# A nanobody against a thioredoxin domain-containing protein

The target is a thioredoxin domain-containing protein from Bacteroidota, with this sequence: MILKTTIGAVLIASAAWFSLESASEIDATTSFQSTQLIRLFEGGAELETPALRVGTAIGDLAPEIALNNPKGKPMNLSDLRGQLVLIDFWASWCGPCRRENPNVVNAYKKYKKAKFRSAEGFEVYSVSLDSDVDRWQAAIKKDKLEWKWHVSDLKRWNSEAAAVYGVNSIPMSFLIDENGVIVAKNLRGFELHRQIDQHVESF

The binder is a 115-residue nanobody (VHH) that starts as: QVQLQESGGGLVQAGGSLRLSCAVSGISVSDYNIYWYRQAPGKQRELVAIIFNGDYKSYADSAKGRFTISRDNTKNTVYLQMDNLKPEDTAVYYCNADTDEDDYWGQGTQVTVSS

This is the structural model for those sequences.
């Protein structure tokens, strides 16, 4: 099977009347022999790879989070591949977060019972901007955040995860699909339920 | 055994009003979240309104300002008051109860809004 090569041929004419600059700025995402292939940013043409750019925009592969739970156990975001995941940035000291937490609990209870069209299930992955493990755990208990995935580096606004995700205020959230791809952002209230519900096949 | 039964649908002219009822047995409506969904012909089901067990209420953008969800604990019934109805509101409306163990659905009630 010759995947290689059409490589060169088509590509020569490619840059005919388009600027060379256009072609060059996306070569980083395409390969090897196909680095010269025309790369399109829109539907209709496929980049050389499924082009899962790591980033925080809708359609990006969500950056890894590898932080510990309150007991010091590593809890990696990538361990949730296959699930529809709500990544929820919050803190025990954040009044608006605490007011939203009952809504997140309601969504968790409803959608953990759902069958999804593509995902295996629904999970919440909570990233806390707390600096005190005892206050963090107390808020988890008080607000009934009864899912497994709670992480923090205990650094408040010096959190590496918050920086990588571009989180400058909380509450802030990202919904990622079974492949780790961001499909929605900043979900609160009704919109949280609506966005998860769109993925449901049945209950 | 939990059962939900919708009623109150029908044919109404655009600009009119209807009040849907979801009569519930087997659980108390005050203890659980109750949802209204709708499904138009050939469309996927969509969430319209939620009343949470603390009587907190939330609505889809298409329903805000026109629809009101409420509950009557003495009749164990949840209502969807629909005002200023539009042809786009034509659908089968379903109520759904989210219990600790399972979700329960009614059979649906047809709402038809003529232009």
């Amino acid at each position: 099977m010759i995947l290689k090569t059409t490589i060169g041929a088509v590509l020569i004419a490619s840059a005919a009347w388009f600027s060379l600059e256009s072609a060059s700025e996306i070569d980083a995402t395409t390969s090897f022999q196909s680095t010269q292939l025309i790369r399109l940013f829109e539907g209709g043409a496929e980049l050389e790879t499924p082009a899962l750019r790591v980033g925080t925009a809708i359609g990006d592969l969500a950056p890894e989070i590898a932080l510990n739970n309150p007991k010091g156990k590593p809890m990696n975001l990538s361990d949730l591949r296959g699930q529809l995941v709500l990544i929820d940035f919050w803190a025990s000291w954040c009044g608006p977060c605490r007011r939203e937490n009952p809504n997140v609990v309601n969504a968790y209870k409803k959608y953990k019972k759902a069958k999804f069209r593509s995902a295996e299930g629904f999970e919440v992955y909570s990233v806390s901007l707390d600096s005190d493990v005892d206050r963090w755990q107390a808020a988890i208990k008080k607000d009934k955040l009864e899912w497994k995935w709670h992480v923090s580096d205990l650094k408040r606004w010096n959190s590496e995860a918050a920086a990588v995700y571009g989180v400058n205020s909380i509450p802030m959230s990202f919904l990622i699909d079974e492949n780790g791809v961001i499909v929605a952002k900043n979900l609160r209230g009704f919109e949280l339920h609506r966005q998860i519900d769109q993925h449901v096949e049945s209950f | 055994q939990v059962q939900l039964q919708e009623s109150g649908g029908g044919l109404v002219q655009a600009g009119g009003s209807l009040r849907l009822s979801c009569a519930v047995s087997g659980i108390s409506v005050s203890d659980y979240n109750i949802y209204w969904y709708r499904q138009a012909p050939g469309k996927q089901r969509e969430l319209v309104a939620i009343i949470f067990n603390g009587d907190y209420k939330s609505y889809a953008d298409s329903a805000k300002g026109r629809f009101t969800i409420s509950r009557d604990n003495t009749k164990n019934t949840v209502y969807l008051q629909m005002d200023n109805l539009k042809p786009e509101d034509t659908a089968v409306y379903y109520c759904n109860a989210d219990t600790d163990e399972d979700d329960y659905w009614g059979q649906g009630t047809q709402v038809t809004v003529s232009s």

Residues are numbered sequentially along each chain, not by an antibody scheme. Nothing here is measured in the laboratory: every structure and outcome comes from a predictive model.

The site on the target is mostly helical. One stretch presents the polar Asn103 and Asn106 and the positively charged Lys109, Lys110 and Lys113. Another presents the rings of Phe190 and His193 and the acidic Asp197, with Phe203 on a loop beyond.

The starting nanobody uses all three of its binding loops, or CDRs. CDR1 meets target Asn106 and Lys110, CDR2 covers Asn106, Phe190 and His193, and the acidic CDR3 faces Lys110, Lys113 and Phe203. The framework that supports the loops also touches target Phe190, Asp197 and Phe203. This design is the first running best, and each mutant is made from, and compared with, the running best of the moment.

## 1. N33S

The change N33S, in CDR1, gives a poorer predicted binder and is dropped. Binder Asn33 forms a hydrogen bond with target Asn106, a natural pairing because each amide can both donate and accept. Serine is also polar, but it only grazes Asn106, which suggests that the bond depends on the particular reach and geometry of asparagine.

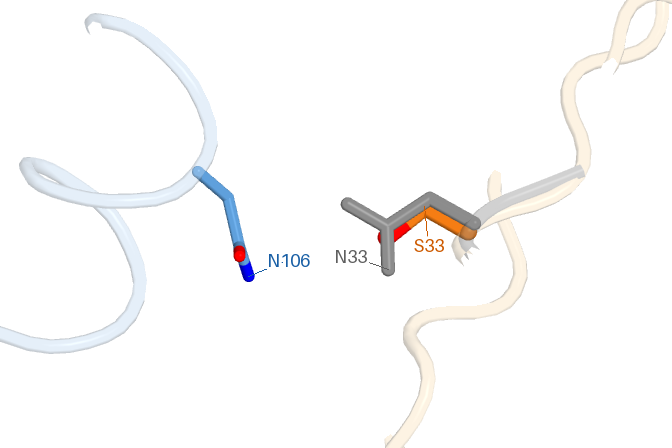
The N33S change beside target Asn106, with the old side chain in gray, the new one in orange and the target residue in blue. Dashes in these pictures mark polar contacts in a single prediction; a bond that most other predictions lack is treated as absent in the text.

## 2. D98W

With D98W, in CDR3, computed binding goes down sharply. Binder Asp98 rests against target Lys110 and forms a salt bridge, a pairing of opposite charges, with Lys113. The mutant cannot be placed reliably on the target, so its contacts are unknown. Tryptophan removes the charge and adds a bulky double ring, and either could be responsible. Asp98 stays.

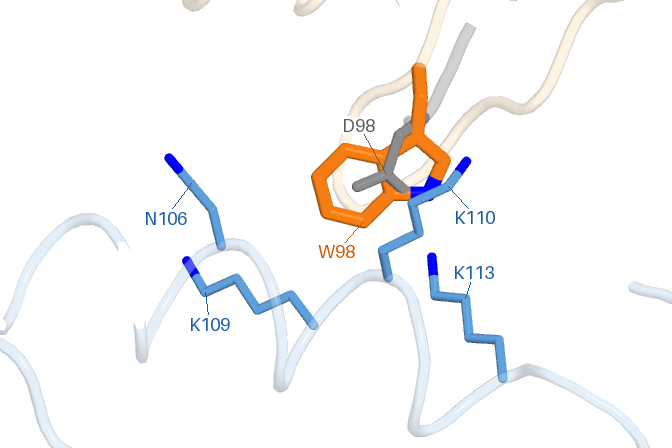
The D98W change with target Asn106, Lys109, Lys110 and Lys113.

## 3. Y35V

Y35V, in CDR1, is predicted to weaken binding greatly and is discarded. Binder Tyr35 lies against target Lys110. Lysine carries its charge at the end of a long hydrocarbon chain, which makes a good partner for an aromatic ring. With valine, the model finds no dependable arrangement of the complex, perhaps because a short, branched side chain cannot replace that broad surface.

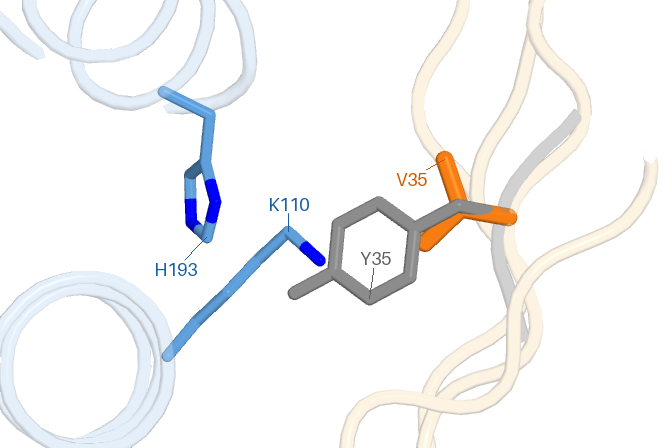
The Y35V change, overlaid on the earlier design's pose, with target Lys110 and His193.

## 4. N33Q

The N33Q mutant is far inferior by the score, so Asn33 remains. Glutamine keeps the amide that binder Asn33 offers to target Asn106 but carries it one carbon farther out, and the predicted complex becomes uncertain. Since both a shorter and a longer polar side chain lose ground, the position seems to need a precise fit as well as polarity.

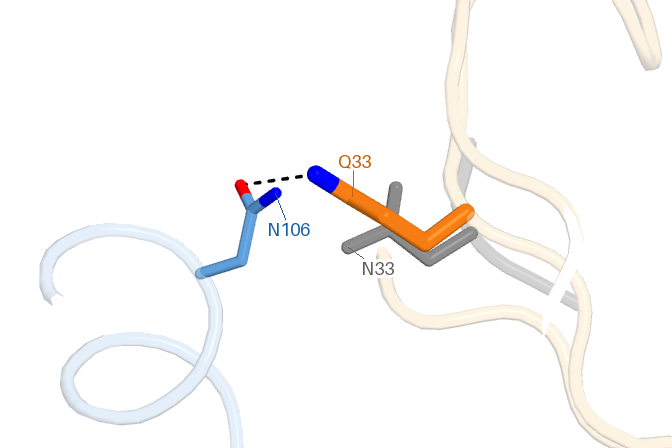
The N33Q change next to target Asn106.

## 5. S58V

S58V, in CDR2, is predicted to strengthen binding, and this mutant becomes the running best. Binder Ser58 sits against target Phe190, and Val58 keeps the same partner. The difference probably lies in the quality of the contact: a phenyl ring offers little to a serine hydroxyl, whereas the methyl groups of valine can shield its nonpolar surface from water.

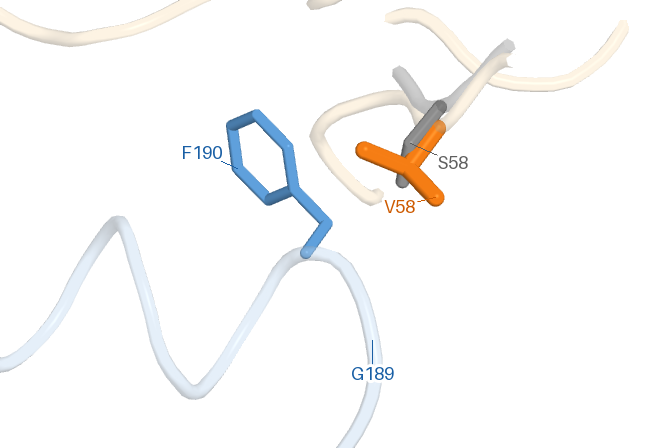
The S58V change with target Gly189 and Phe190.

## 6. F52L

Adding F52L to the Val58 design yields a much poorer predicted binder. Binder Phe52, in CDR2, lies against both target Asn106 and His193. Leucine loses the His193 contact and merely brushes Asn103 and Asn106. It is still hydrophobic, so the likely loss is the length and flat face of the ring. Phe52 is retained.

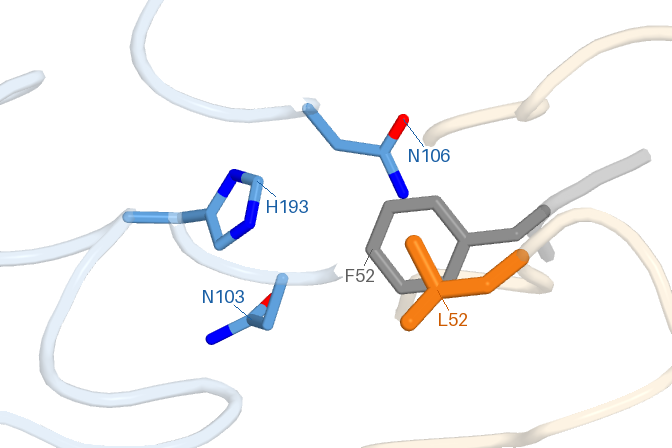
The F52L change among target Asn103, Asn106 and His193.

## 7. V58W

After V58W, computed binding falls steeply, and Val58 keeps its place. Binder Val58 contacts target Phe190, and tryptophan could in principle stack on that ring, but the model no longer settles on a position for the nanobody. A reasonable reading is that this spot welcomes a small nonpolar group and lacks room for a large one.

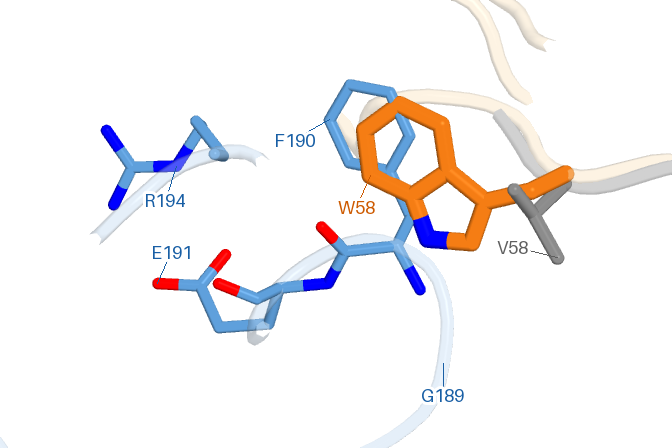
The V58W change, superimposed on the earlier design's pose, with target Gly189, Phe190, Glu191 and Arg194.

## 8. Y35T/D98E

The double change Y35T/D98E is predicted to weaken binding severely and is not kept. Binder Tyr35 and Asp98 both touch target Lys110, and Asp98 also pairs with Lys113. Threonine removes the ring, while glutamate keeps the charge on a longer side chain. No trustworthy complex emerges. The result for Y35V suggests that losing tyrosine could be enough, but the effect of D98E alone is unknown.

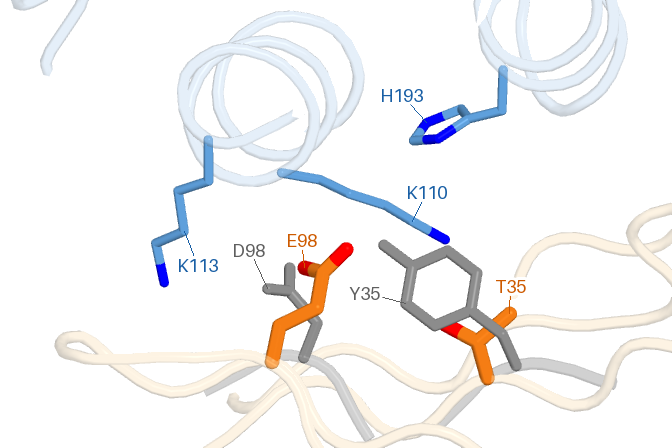
The Y35T/D98E changes with target Lys110, Lys113 and His193.

## 9. D100S/E101Q

D100S/E101Q, in CDR3, makes a far poorer predicted binder, and the running best stands. Binder Asp100 and Glu101 have only glancing contact with target Lys113. Ser100 keeps that marginal touch, and Gln101 has no persistent partner. Such small differences do not explain so large a drop. Removing two negative charges may lessen the longer-range attraction to the target's lysines, or the loop may change shape.

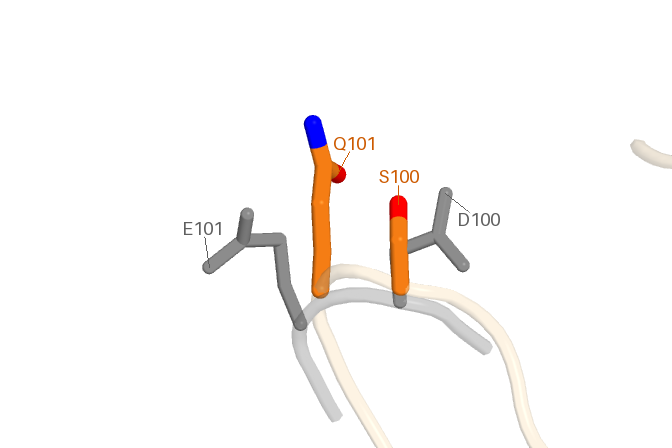
The D100S/E101Q changes, with no target residue near enough to be drawn.

## 10. Y35H

With Y35H, the design is markedly inferior by the score. Histidine keeps an aromatic ring where binder Tyr35 meets target Lys110, yet the mutant's placement is unreliable. Its ring is smaller and more polar, so aromatic character alone appears insufficient. Tyr35 stays, and its size and reach may be what valine, threonine and histidine all lack.

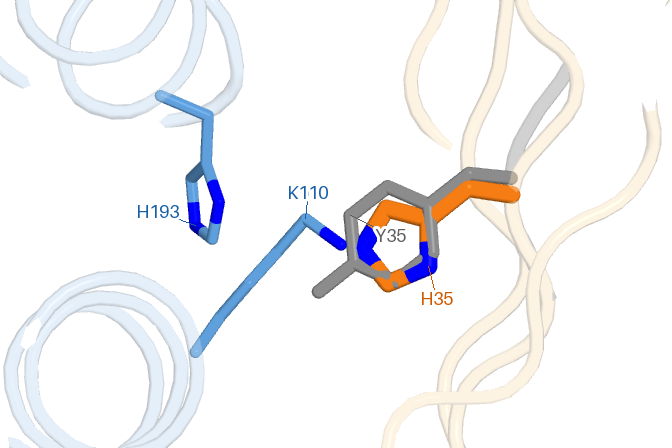
The Y35H change beside target Lys110 and His193.

## 11. F52L/D100N

Combining the changes F52L/D100N sends computed binding far down, and neither is adopted. The binder gives up the Phe52 ring that meets target Asn106 and His193, along with the Asp100 charge at the edge of Lys113. The new complex is too uncertain for its contacts to be read. F52L is already very costly alone, so this mutant says little about D100N.

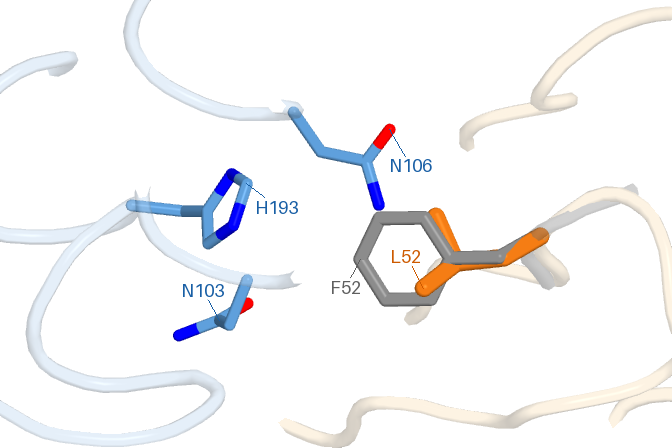
The F52L change, laid over the earlier design's pose, with target Asn103, Asn106 and His193.

## 12. N96G/D102L

The CDR3 mutant N96G/D102L is a much poorer predicted binder and is set aside. Binder Asn96 hydrogen bonds to target Lys110, while Asp102 only skims Lys113. Glycine removes the amide and makes the backbone more flexible, and leucine replaces a negative charge with a hydrophobic group. The model cannot position this mutant with confidence, and either change could be the cause.

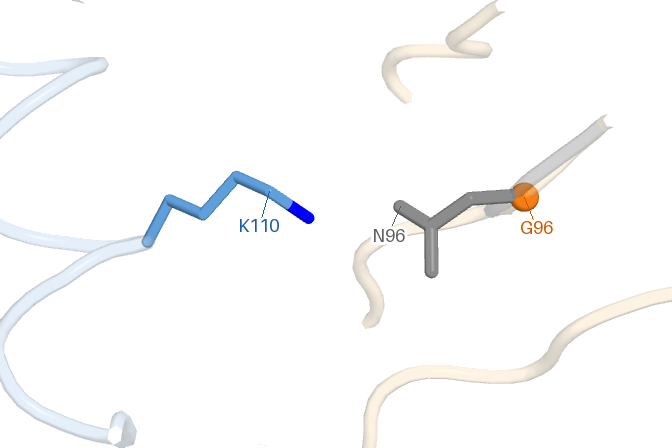
The N96G change, overlaid on the earlier design's pose, with target Lys110.

## 13. F52Q

F52Q is predicted to weaken binding by a wide margin, leaving the running best as it is. Binder Phe52 has polar neighbors in target Asn106 and His193, and glutamine could in principle hydrogen bond to either. No convincing complex forms in the model, however. Taken with F52L, this suggests that the spot suits a broad, rigid ring better than an aliphatic or flexible polar side chain.

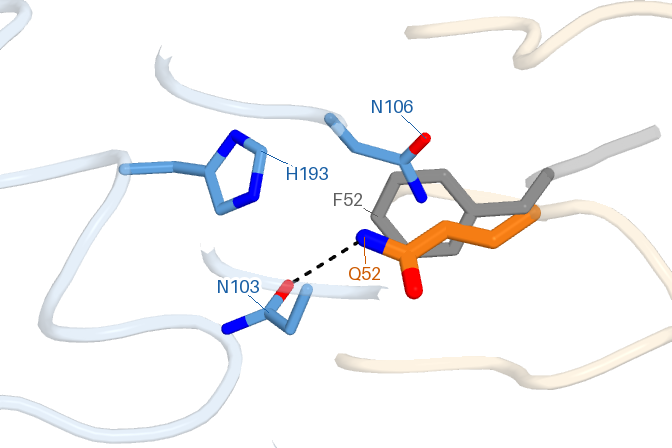
The F52Q change with target Asn103, Asn106 and His193.

## 14. N53D/G54D

With N53D/G54D, in CDR2, computed binding goes up, and both changes join Val58 in the running best. Neither binder position holds a consistent contact with the target before or after, so direct contacts do not explain the gain. The added negative charges may complement the lysine-rich site from a distance, or the turn after binder Phe52 may be steadier. The two changes cannot be credited separately.

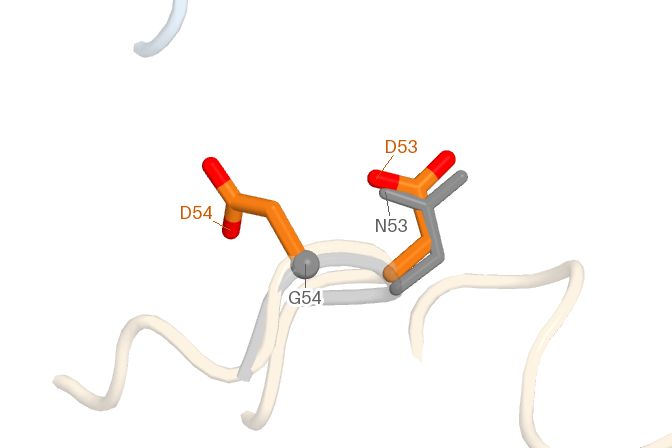
The N53D/G54D changes, with no target residue within drawing range.

## 15. D103E

D103E, in CDR3, produces a better predicted binder and is carried into the running best. Binder Asp103 forms salt bridges with target Lys110 and Lys113 and touches Phe203. Glu103 preserves all of this and also lies against both lysines. Its extra methylene group probably lets it settle more closely along them without giving up the charge pairing.

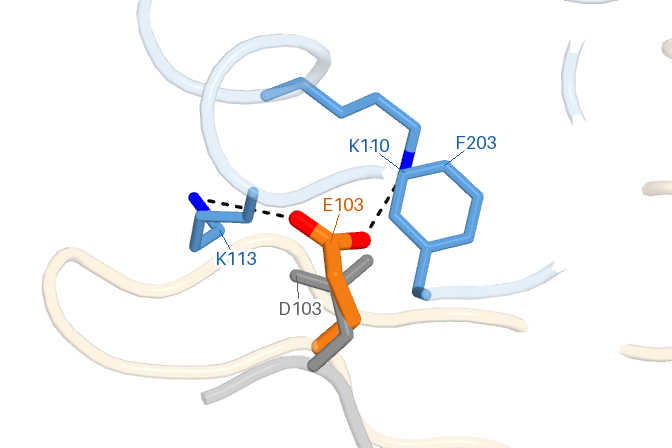
The D103E change with target Lys110, Lys113 and Phe203.

## 16. I50Y/D102S

The I50Y/D102S mutant is far inferior by the score and is rejected. Binder Ile50, in CDR2, sits against target Phe190 and His193. Tyr50 keeps both contacts and adds a hydrogen bond to His193, while Ser102, like Asp102, hardly reaches target Lys113.

Other contacts shift as well. Binder Tyr35 gains contact with target His193, binder Phe52 trades His193 for Asn103, and binder Glu103 loses its close fit against Lys110. The larger tyrosine may displace its neighbors, although the charge lost at position 102 could also matter. A new hydrogen bond does not guarantee a better predicted interface.

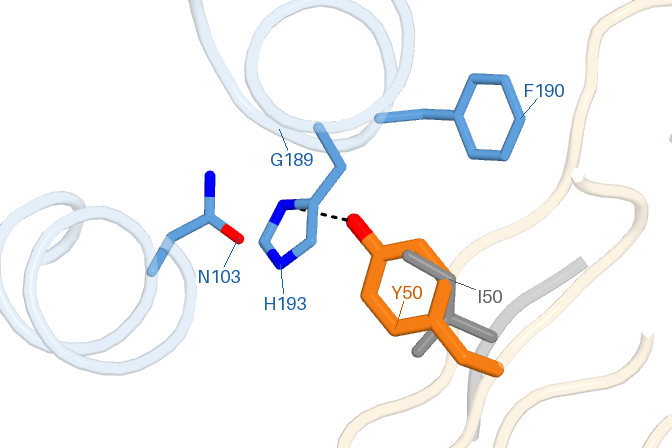
The I50Y change with target Asn103, Gly189, Phe190 and His193.

## The resulting design

The overall best design carries N53D/G54D/S58V/D103E: QVQLQESGGGLVQAGGSLRLSCAVSGISVSDYNIYWYRQAPGKQRELVAIIFDDDYKVYADSAKGRFTISRDNTKNTVYLQMDNLKPEDTAVYYCNADTDEDEYWGQGTQVTVSS

It is a far better predicted binder than the starting nanobody, and its interface is modelled with confidence. Most of the original contacts persist. In the binder's framework, Leu47 now touches target His193 as well as Phe190, and the starting salt bridge from binder Arg45 to target Asp197 no longer appears.

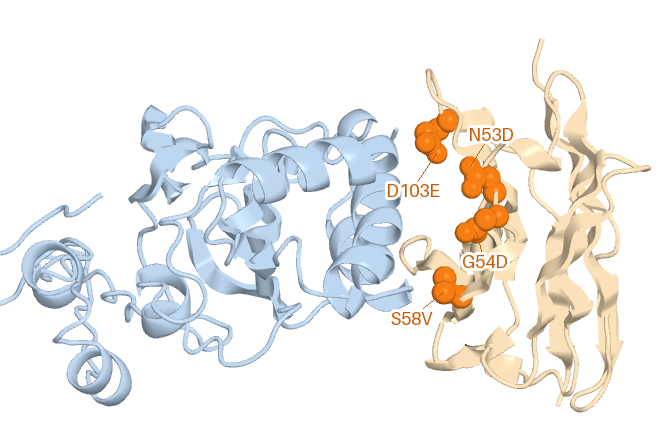
The whole final complex, with the target in pale blue, the binder in pale orange and the side chains that differ from the start as orange spheres.

## What this target wants from a binder

Around target Lys110 and Lys113, the predictions favor negative charge combined with close side-chain contact. Binder Asp98 and Glu103 supply the salt bridges, with glutamate preferred to aspartate at 103. Tyr35 provides a large ring, Asn96 a hydrogen bond, and Thr99 a hydrogen bond through its backbone. Acidic residues outside the core contacts may also help: the mutant that adds them at 53 and 54 is favored, and every mutant that removes one from CDR3 fares much worse, though none isolates charge as the cause.

Around target Phe190 and His193, the predictions favor nonpolar side chains of fitting size: a compact valine at binder position 58, isoleucine at 50 and a phenyl ring at 52. Target Asn106 is best matched, among the residues tried, by asparagine at 33. The binder's framework residues Tyr37, Leu47, Ala60 and Trp105 complete the interface, but no mutant tests them.

The predictions argue against replacing the rings at binder positions 35 and 52, altering the side-chain length at 33, putting tryptophan at 58 or 98, and stripping acidic residues from CDR3. At positions already in contact, they favor modest changes that keep the existing partners and suit them more closely.